Designing a minibinder for a DUF2789 domain-containing protein

The binder covers a largely helical surface of the target, a DUF2789 domain-containing protein from Gammaproteobacteria. This surface includes a helix rich in acidic side chains, the end of the chain just beyond it, and a nearby polar loop.

Target sequence: MDTSTHNLHMLFCQLGLADEAGQINAFIELHRPLPSNINLAEANFWNKAQAAFLSEAIANDSDWCESVDKLDCLLRAP

Starting binder, 78 residues in three helices: HRRRRRRLMKKALRKLRTKIRQRINHTIAKAIKAAEAEVKATGSKAAKKRLKSLKKEEKYYMDLMEKILDAIDAIPDD

The predicted pose of the binder on its target:
Amino acid sequence: MDTSTHNLHMLFCQLGLADEAGQINAFIELHRPLPSNINLAEANFWNKAQAAFLSEAIANDSDWCESVDKLDCLLRAP
Amino acid sequence: HRRRRRRLMKKALRKLRTKIRQRINHTIAKAIKAAEAEVKATGSKAAKKRLKSLKKEEKYYMDLMEKILDAIDAIPDD
Repeated sequence: MDTSTHNLHMLFCQLGLADEAGQINAFIELHRPLPSNINLAEANFWNKAQAAFLSEAIANDSDWCESVDKLDCLLRAP
Repeated sequence: HRRRRRRLMKKALRKLRTKIRQRINHTIAKAIKAAEAEVKATGSKAAKKRLKSLKKEEKYYMDLMEKILDAIDAIPDD
């Protein structure tokens, strides 16, 4: 069990998304693969608040940044 | 001593994660955008080859990022 306060489950909760493991996997399968020329926060499936949160997390190297990077890796996997 | 060593290792991995993210997002992404624009404008064989090489490099660093994130996850929190 992942007990970190900024894991992928908590990231999805923060984004207002369904955050059970199967729901997270479904989200990833729906939107993968993210093209090389689009940064994560630029994807068209985020609303404005979600995009801003992700952009700020990356820019500030926040505590969320590890889970954001994990999401990015998962979305770009073939 | 074991807890301190784990914290130092995690800190080093987190610094590496940040450097790899910066290389992907700023260096490689910028080069890919430029190569894509050149392919669109000229169709040149050299530009197409460079774009393919850059996408291979991007995949290499994305795979490395995944390994770094897995390594961080494998080190227990306090």

Every structure and outcome here is computed, not measured. Each step alters the best design so far, and its substitutions are kept only if predicted binding improves. Residues belong to the binder unless marked as the target's.

Problem: Does the L8R, R17A, E58N variant outperform the starting design at binding?

Solution: No, it is predicted to underperform badly. R17, on helix 1, forms salt bridges with target D61 and D69, which alanine cannot do. E58, on helix 3, hydrogen-bonds to target S36, while L8 has no lasting contact. The variant finds no reliable pose, and the lost bridges are a plausible cause.

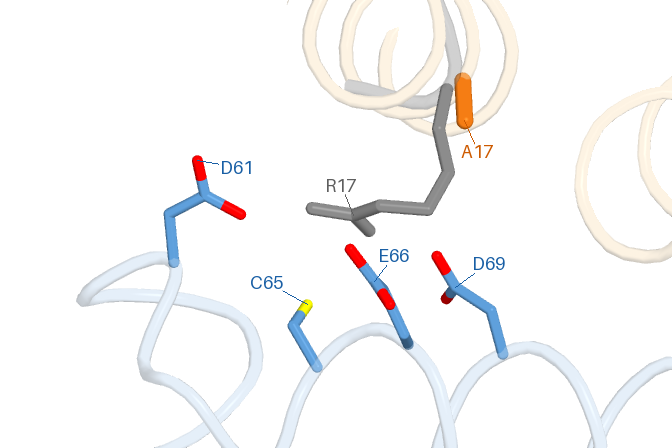
R17A overlaid on the earlier pose, with the old side chain gray, the new one orange, and target D61, C65, E66 and D69 blue. Dashes in these pictures mark polar contacts in a single prediction; a bond that most other predictions lack is treated as absent in the text.

Problem: Is E66Y with D77Y a gain or a loss for binding?

Solution: Seemingly a loss, as modelled. Binder E66 on helix 3 only grazes target C73, and D77, in a loop, has no regular partner. These contacts do not explain why the pose becomes uncertain.

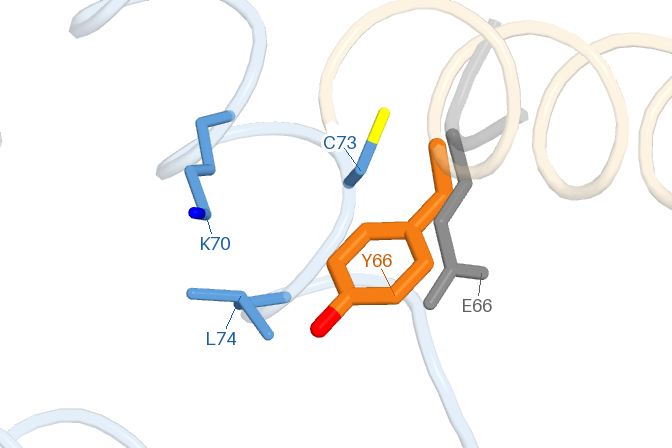
E66Y with target K70, C73 and L74.

Problem: How should R17L with R21H rank against the best design so far?

Solution: Far below it in predicted binding. Between them, these helix 1 arginines pair with target D61, D69 and D72. Leucine is uncharged and histidine mostly so, which probably leaves those acids without partners. No clear pose emerges.

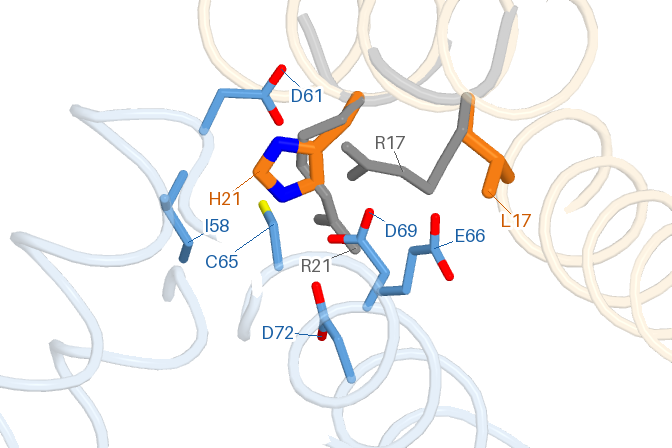
R17L and R21H overlaid on the earlier pose, with target D61, D69 and D72.

Problem: How would E36H with L69A change engagement with the target?

Solution: It greatly weakens predicted engagement. L69, on helix 3, rests against target E66, D69 and K70, whereas E36, on helix 2, only brushes target N37. Losing leucine's bulk seems the likelier reason that the binder no longer settles.

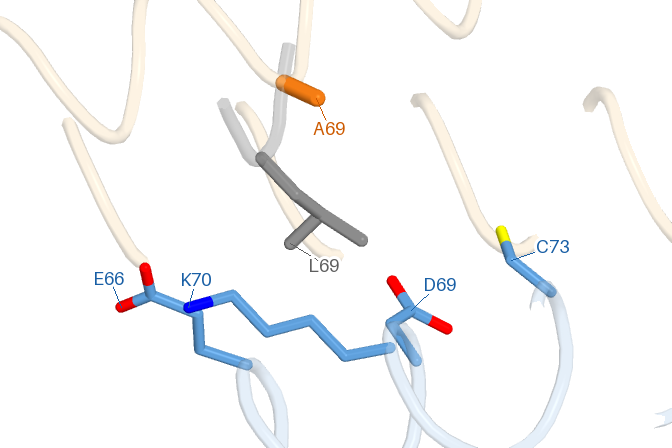
L69A with target E66, D69, K70 and C73.

Problem: Does K33R with K59R outperform the best design so far?

Solution: Yes, by a wide predicted margin. On helix 2, K33 merely leans on target N37, while R33 hydrogen-bonds to that residue's backbone and pairs with target E42. On helix 3, R59 bonds to the backbone of target R76, where K59 holds nothing. Binder E36 also settles against target N37. Arginine's broad tip offers more hydrogen-bond donors than lysine's, which may help at either site. Both substitutions are kept.

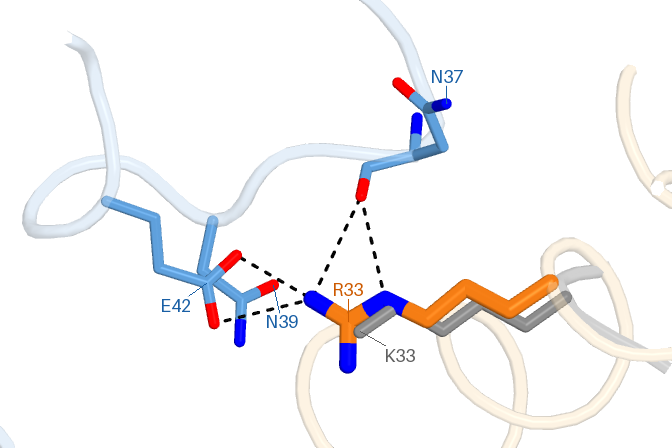
K33R with target N37, N39 and E42.

Problem: Is the R17N, R33N, R59Q variant a gain or a loss?

Solution: A heavy predicted loss. The arginines supply salt bridges to target D61, D69 and E42 and bonds to the backbone of target N37 and R76. Shorter, neutral amides probably cannot replace them, and the binder's placement becomes doubtful.

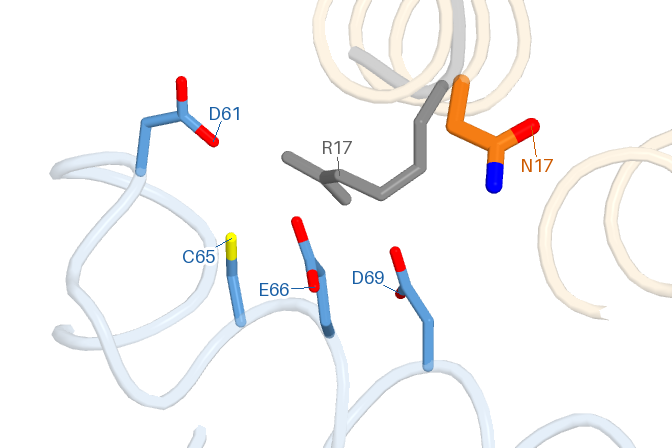
R17N overlaid on the earlier pose, with target D61 and D69.

Problem: Where does L69W with I72N rank against the best design so far?

Solution: Far below it, by prediction. L69 and I72, a turn apart on helix 3, both lie against target E66. Tryptophan may crowd this patch while asparagine removes nonpolar surface, but there is no dependable pose to check.

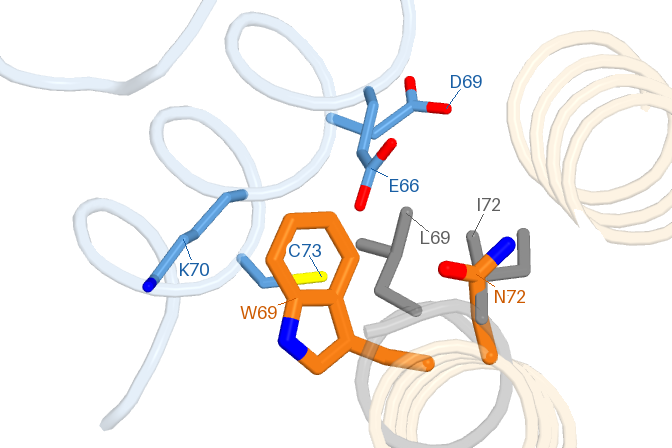
L69W and I72N with target E66, D69 and K70.

Problem: How would E58D, R59D and L69F together change engagement?

Solution: They sharply weaken modelled engagement. They put at risk E58's bond to target S36, R59's bond to target R76 and L69's fit against the acidic helix. Added negative charge may also suit this surface poorly. The pose is unresolved, and the effects cannot be separated.

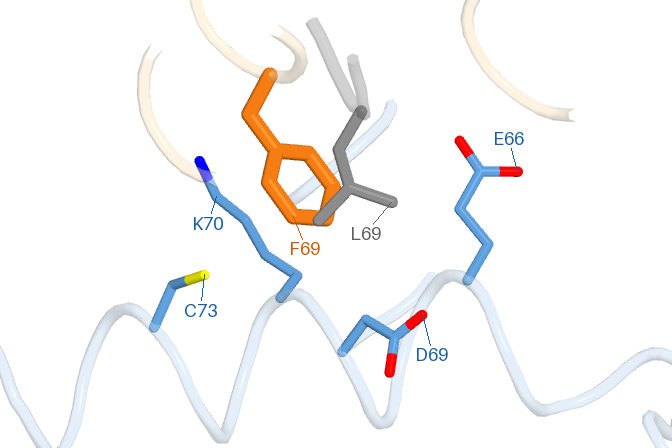
L69F with target E66, D69, K70 and C73.

Problem: Does R17W with N25L outperform the best design so far?

Solution: No, it is expected to bind far worse. Tryptophan cannot reproduce R17's salt bridges to target D61 and D69, and leucine removes the polar side chain that helix 1 lays against target N39. Either could explain the lack of a settled pose.

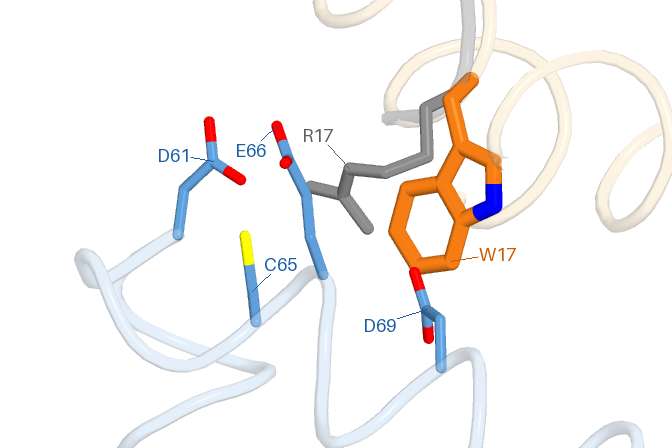
R17W overlaid on the earlier pose, with target D61 and D69.

Problem: Would you call the R17I, A29H, L69R variant a gain or a loss?

Solution: Seemingly a large loss, as computed. R17's charge goes again, and a long, charged side chain replaces the leucine beside target K70. A29, on helix 2, only skims target N39, so the other two substitutions are likelier causes, though the pose is uncertain.

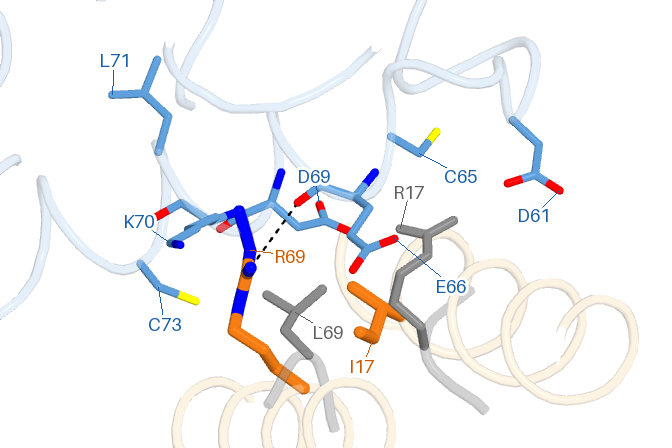
L69R and R17I with target D61, E66, D69 and K70.

Problem: How should A29P with E58H rank against the best design so far?

Solution: Above it in predicted binding. H58 gives up glutamate's hydrogen bond to target S36 but lies against both target S36 and R76. P29 extends alanine's light touch on target N39 to target S36 and N37. The two rings may fit this region better, offsetting lost packing of R17 on target C65 and N25 on target N39. Both substitutions are carried forward.

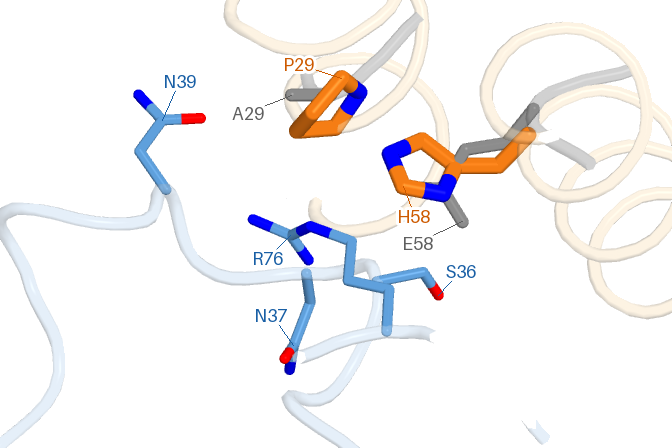
E58H and A29P with target S36, N37, N39 and R76.

Problem: How would R59K with E66L change engagement?

Solution: It greatly weakens predicted engagement. L66 sits more firmly on target C73 than glutamate does, but K59 loses the bond to the backbone of target R76. N25's backbone bond to target N39 also goes, along with some packing by I32 and M62. Positive charge alone appears insufficient at position 59.

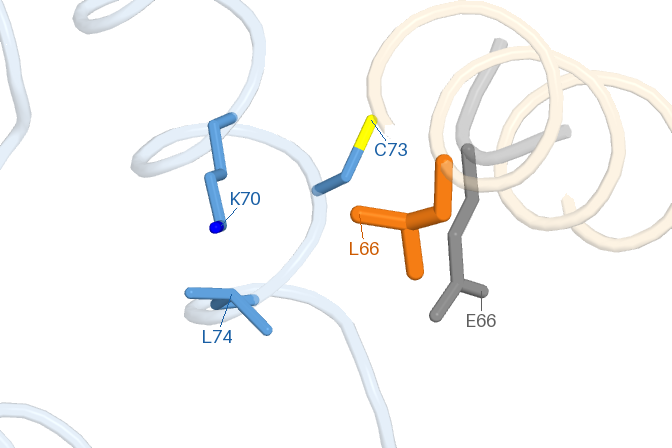
E66L with target K70, C73 and L74.

Problem: Does R21K with P29D outperform the best design so far?

Solution: No, it underperforms in the prediction. R21 now bridges target D61 and D69 and rests on target C65, whereas K21 pairs with target D69 and D72, leaving the other two. D29 loses proline's faint touch on target N37. Contacts elsewhere both come and go, so lysine's shorter reach is only one possible cause.

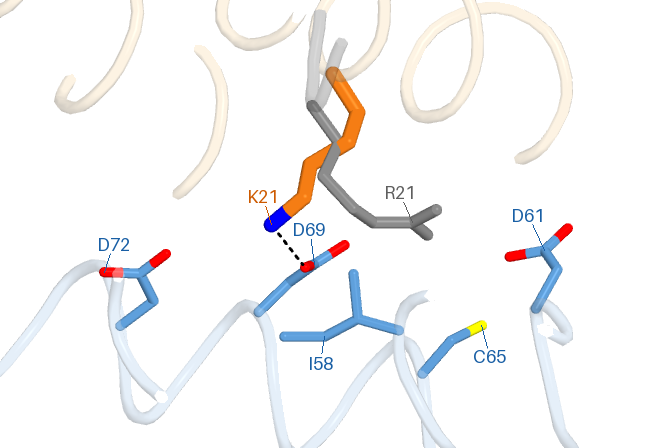
R21K with target D61, C65, D69 and D72.

Problem: Is E36Y with L69W a gain or a loss?

Solution: A large predicted loss. E36 by now hydrogen-bonds to target N37, and L69 still lies against the acidic helix. Bulky aromatic rings may fit neither place, and the variant has no convincing pose.

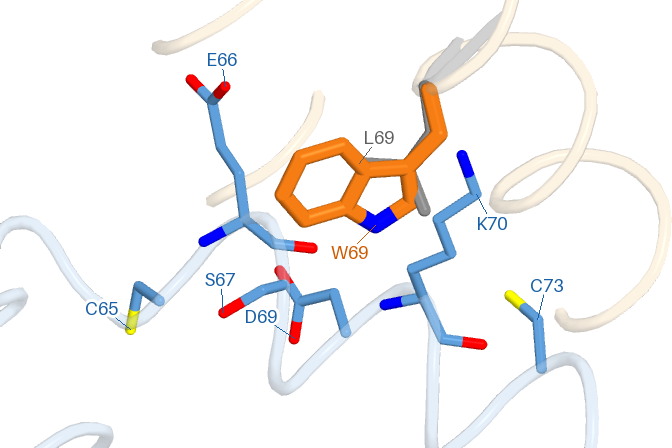
L69W overlaid on the earlier pose, with target E66, D69 and K70.

Problem: Where does the H26G, S53A, M62S variant rank against the best design so far?

Solution: Far above it in modelled binding. In the loop after helix 1, G26 makes a backbone hydrogen bond to target N39 that H26 lacks. On helix 3, M62 presses on target D72, C73 and R76, while S62 only grazes the last two. Position 53 has no lasting contact either way. R17 loses its bridge to target D61 but settles against target D69, and T18 now bonds to target D61. A more flexible loop and less bulk may let the binder reseat. All three substitutions are kept.

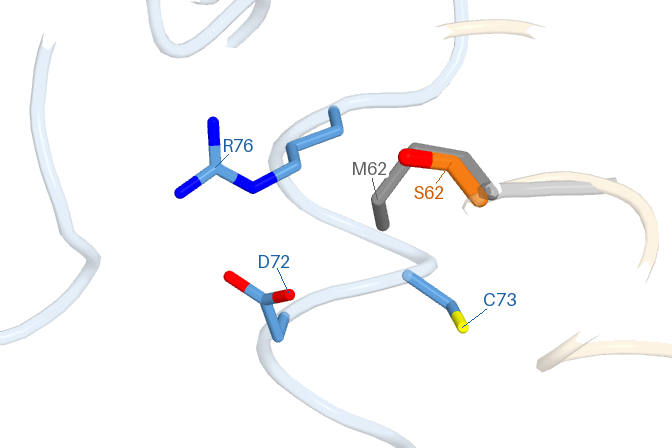
M62S with target D72, C73 and R76.

Problem: How would R17N, P29S and M65H together change engagement?

Solution: They are predicted to weaken it severely. R17 pairs with target D69, P29 now nestles against target N37 and I38, and M65, on helix 3, covers target D69 and C73. The replacements remove charge and nonpolar surface together, which may be why no firm pose remains.

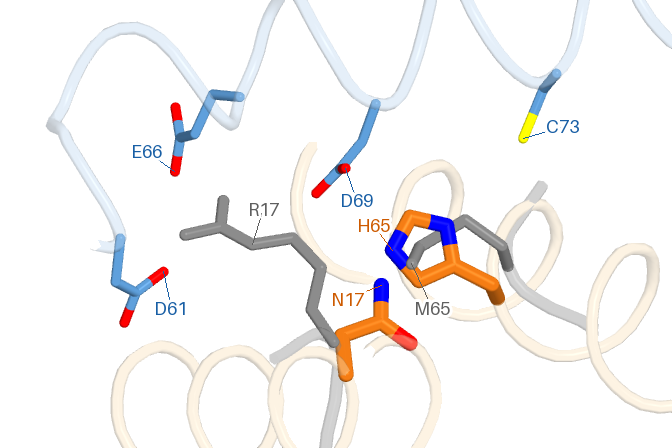
M65H and R17N overlaid on the earlier pose, with target D61, D69 and C73.

Problem: Does G26H with R59K outperform the best design so far?

Solution: No, its predicted binding is far worse. H26 loses glycine's backbone bond to target N39, and K59 again misses the backbone of target R76. N25 and P29 also lose packing on the target's loop. Both reversions plausibly contribute.

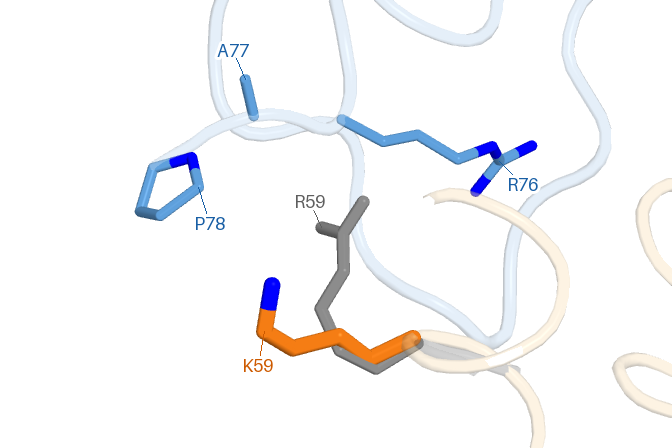
R59K with target R76, A77 and P78.

Problem: Would you call P29K with H58E a gain or a loss?

Solution: Seemingly a large loss, as modelled. K29 adds hydrogen bonds to the backbone of target S36 and I38 but brings its positive charge close to target R76. E58 regains the bond to target S36 and loses histidine's contact with target R76, while T18 lets go of target D61. Repulsion and lost contacts may outweigh the new bonds.

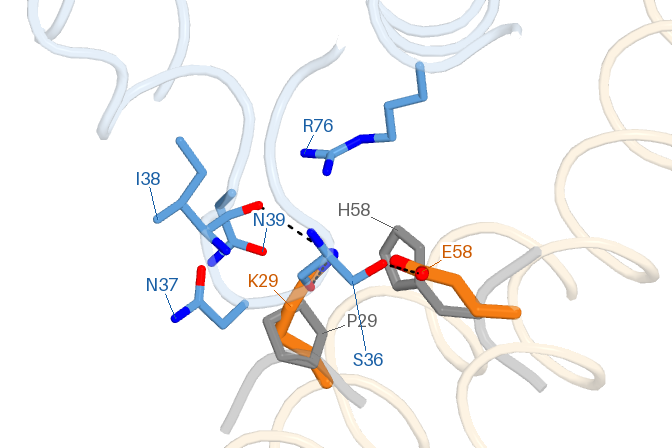
P29K and H58E with target S36, N37, I38 and R76.

Problem: How should R21M with K55Y rank against the best design so far?

Solution: Far below it, by prediction. R21 bridges target D61 and D69 and lies along target I58 and C65, while K55, on helix 3, scarcely reaches target S36. Methionine offers length without charge, the likelier reason that the pose becomes unreliable.

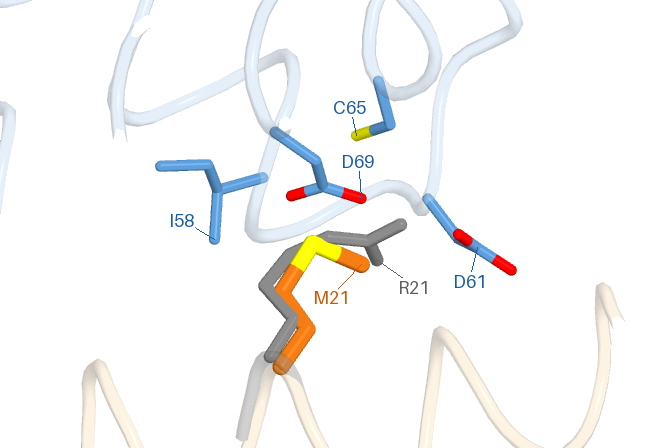
R21M overlaid on the earlier pose, with target I58, D61, C65 and D69.

The best design overall comes from step 15 and carries H26G, A29P, K33R, S53A, E58H, K59R and M62S. It is predicted to bind far better than the start, with a confidently modelled interface.

Final sequence: HRRRRRRLMKKALRKLRTKIRQRINGTIPKAIRAAEAEVKATGSKAAKKRLKALKKEHRYYSDLMEKILDAIDAIPDD

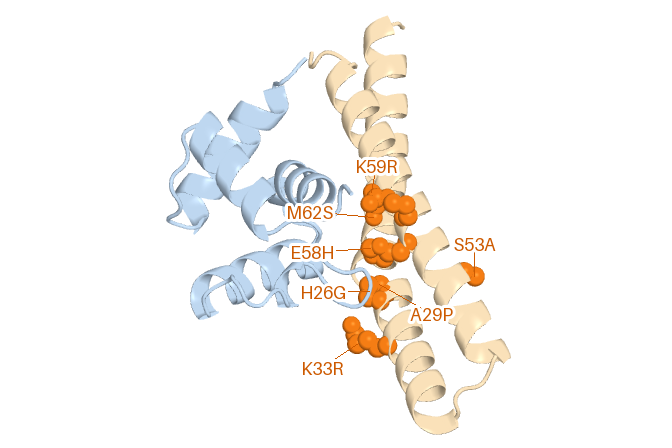
The final complex, with the target pale blue, the binder pale orange and the side chains that differ from the start as orange spheres.

What does this target want from a binder? Every step combines substitutions, so each position's role is an inference. At the target's acidic patch, the predictions favor arginine at binder positions 17 and 21, facing target D69 and D61, with T18 adding a hydrogen bond. Alongside, they favor medium-sized nonpolar side chains, M65 and L69, against the target's helix, and an acid, D73, opposite target K70.

At the target's polar loop, they favor hydrogen bonds and a close fit from N25, G26, P29, I32, R33 and E36, with R33 also reaching target E42. Around target R76, they favor histidine at 58, arginine at 59 and a small side chain at 62.

The predictions argue against removing the charge at 17 or 21, using lysine for arginine at 21 or 59, placing a charged side chain at 29, or exchanging L69 for a tiny, aromatic or charged residue.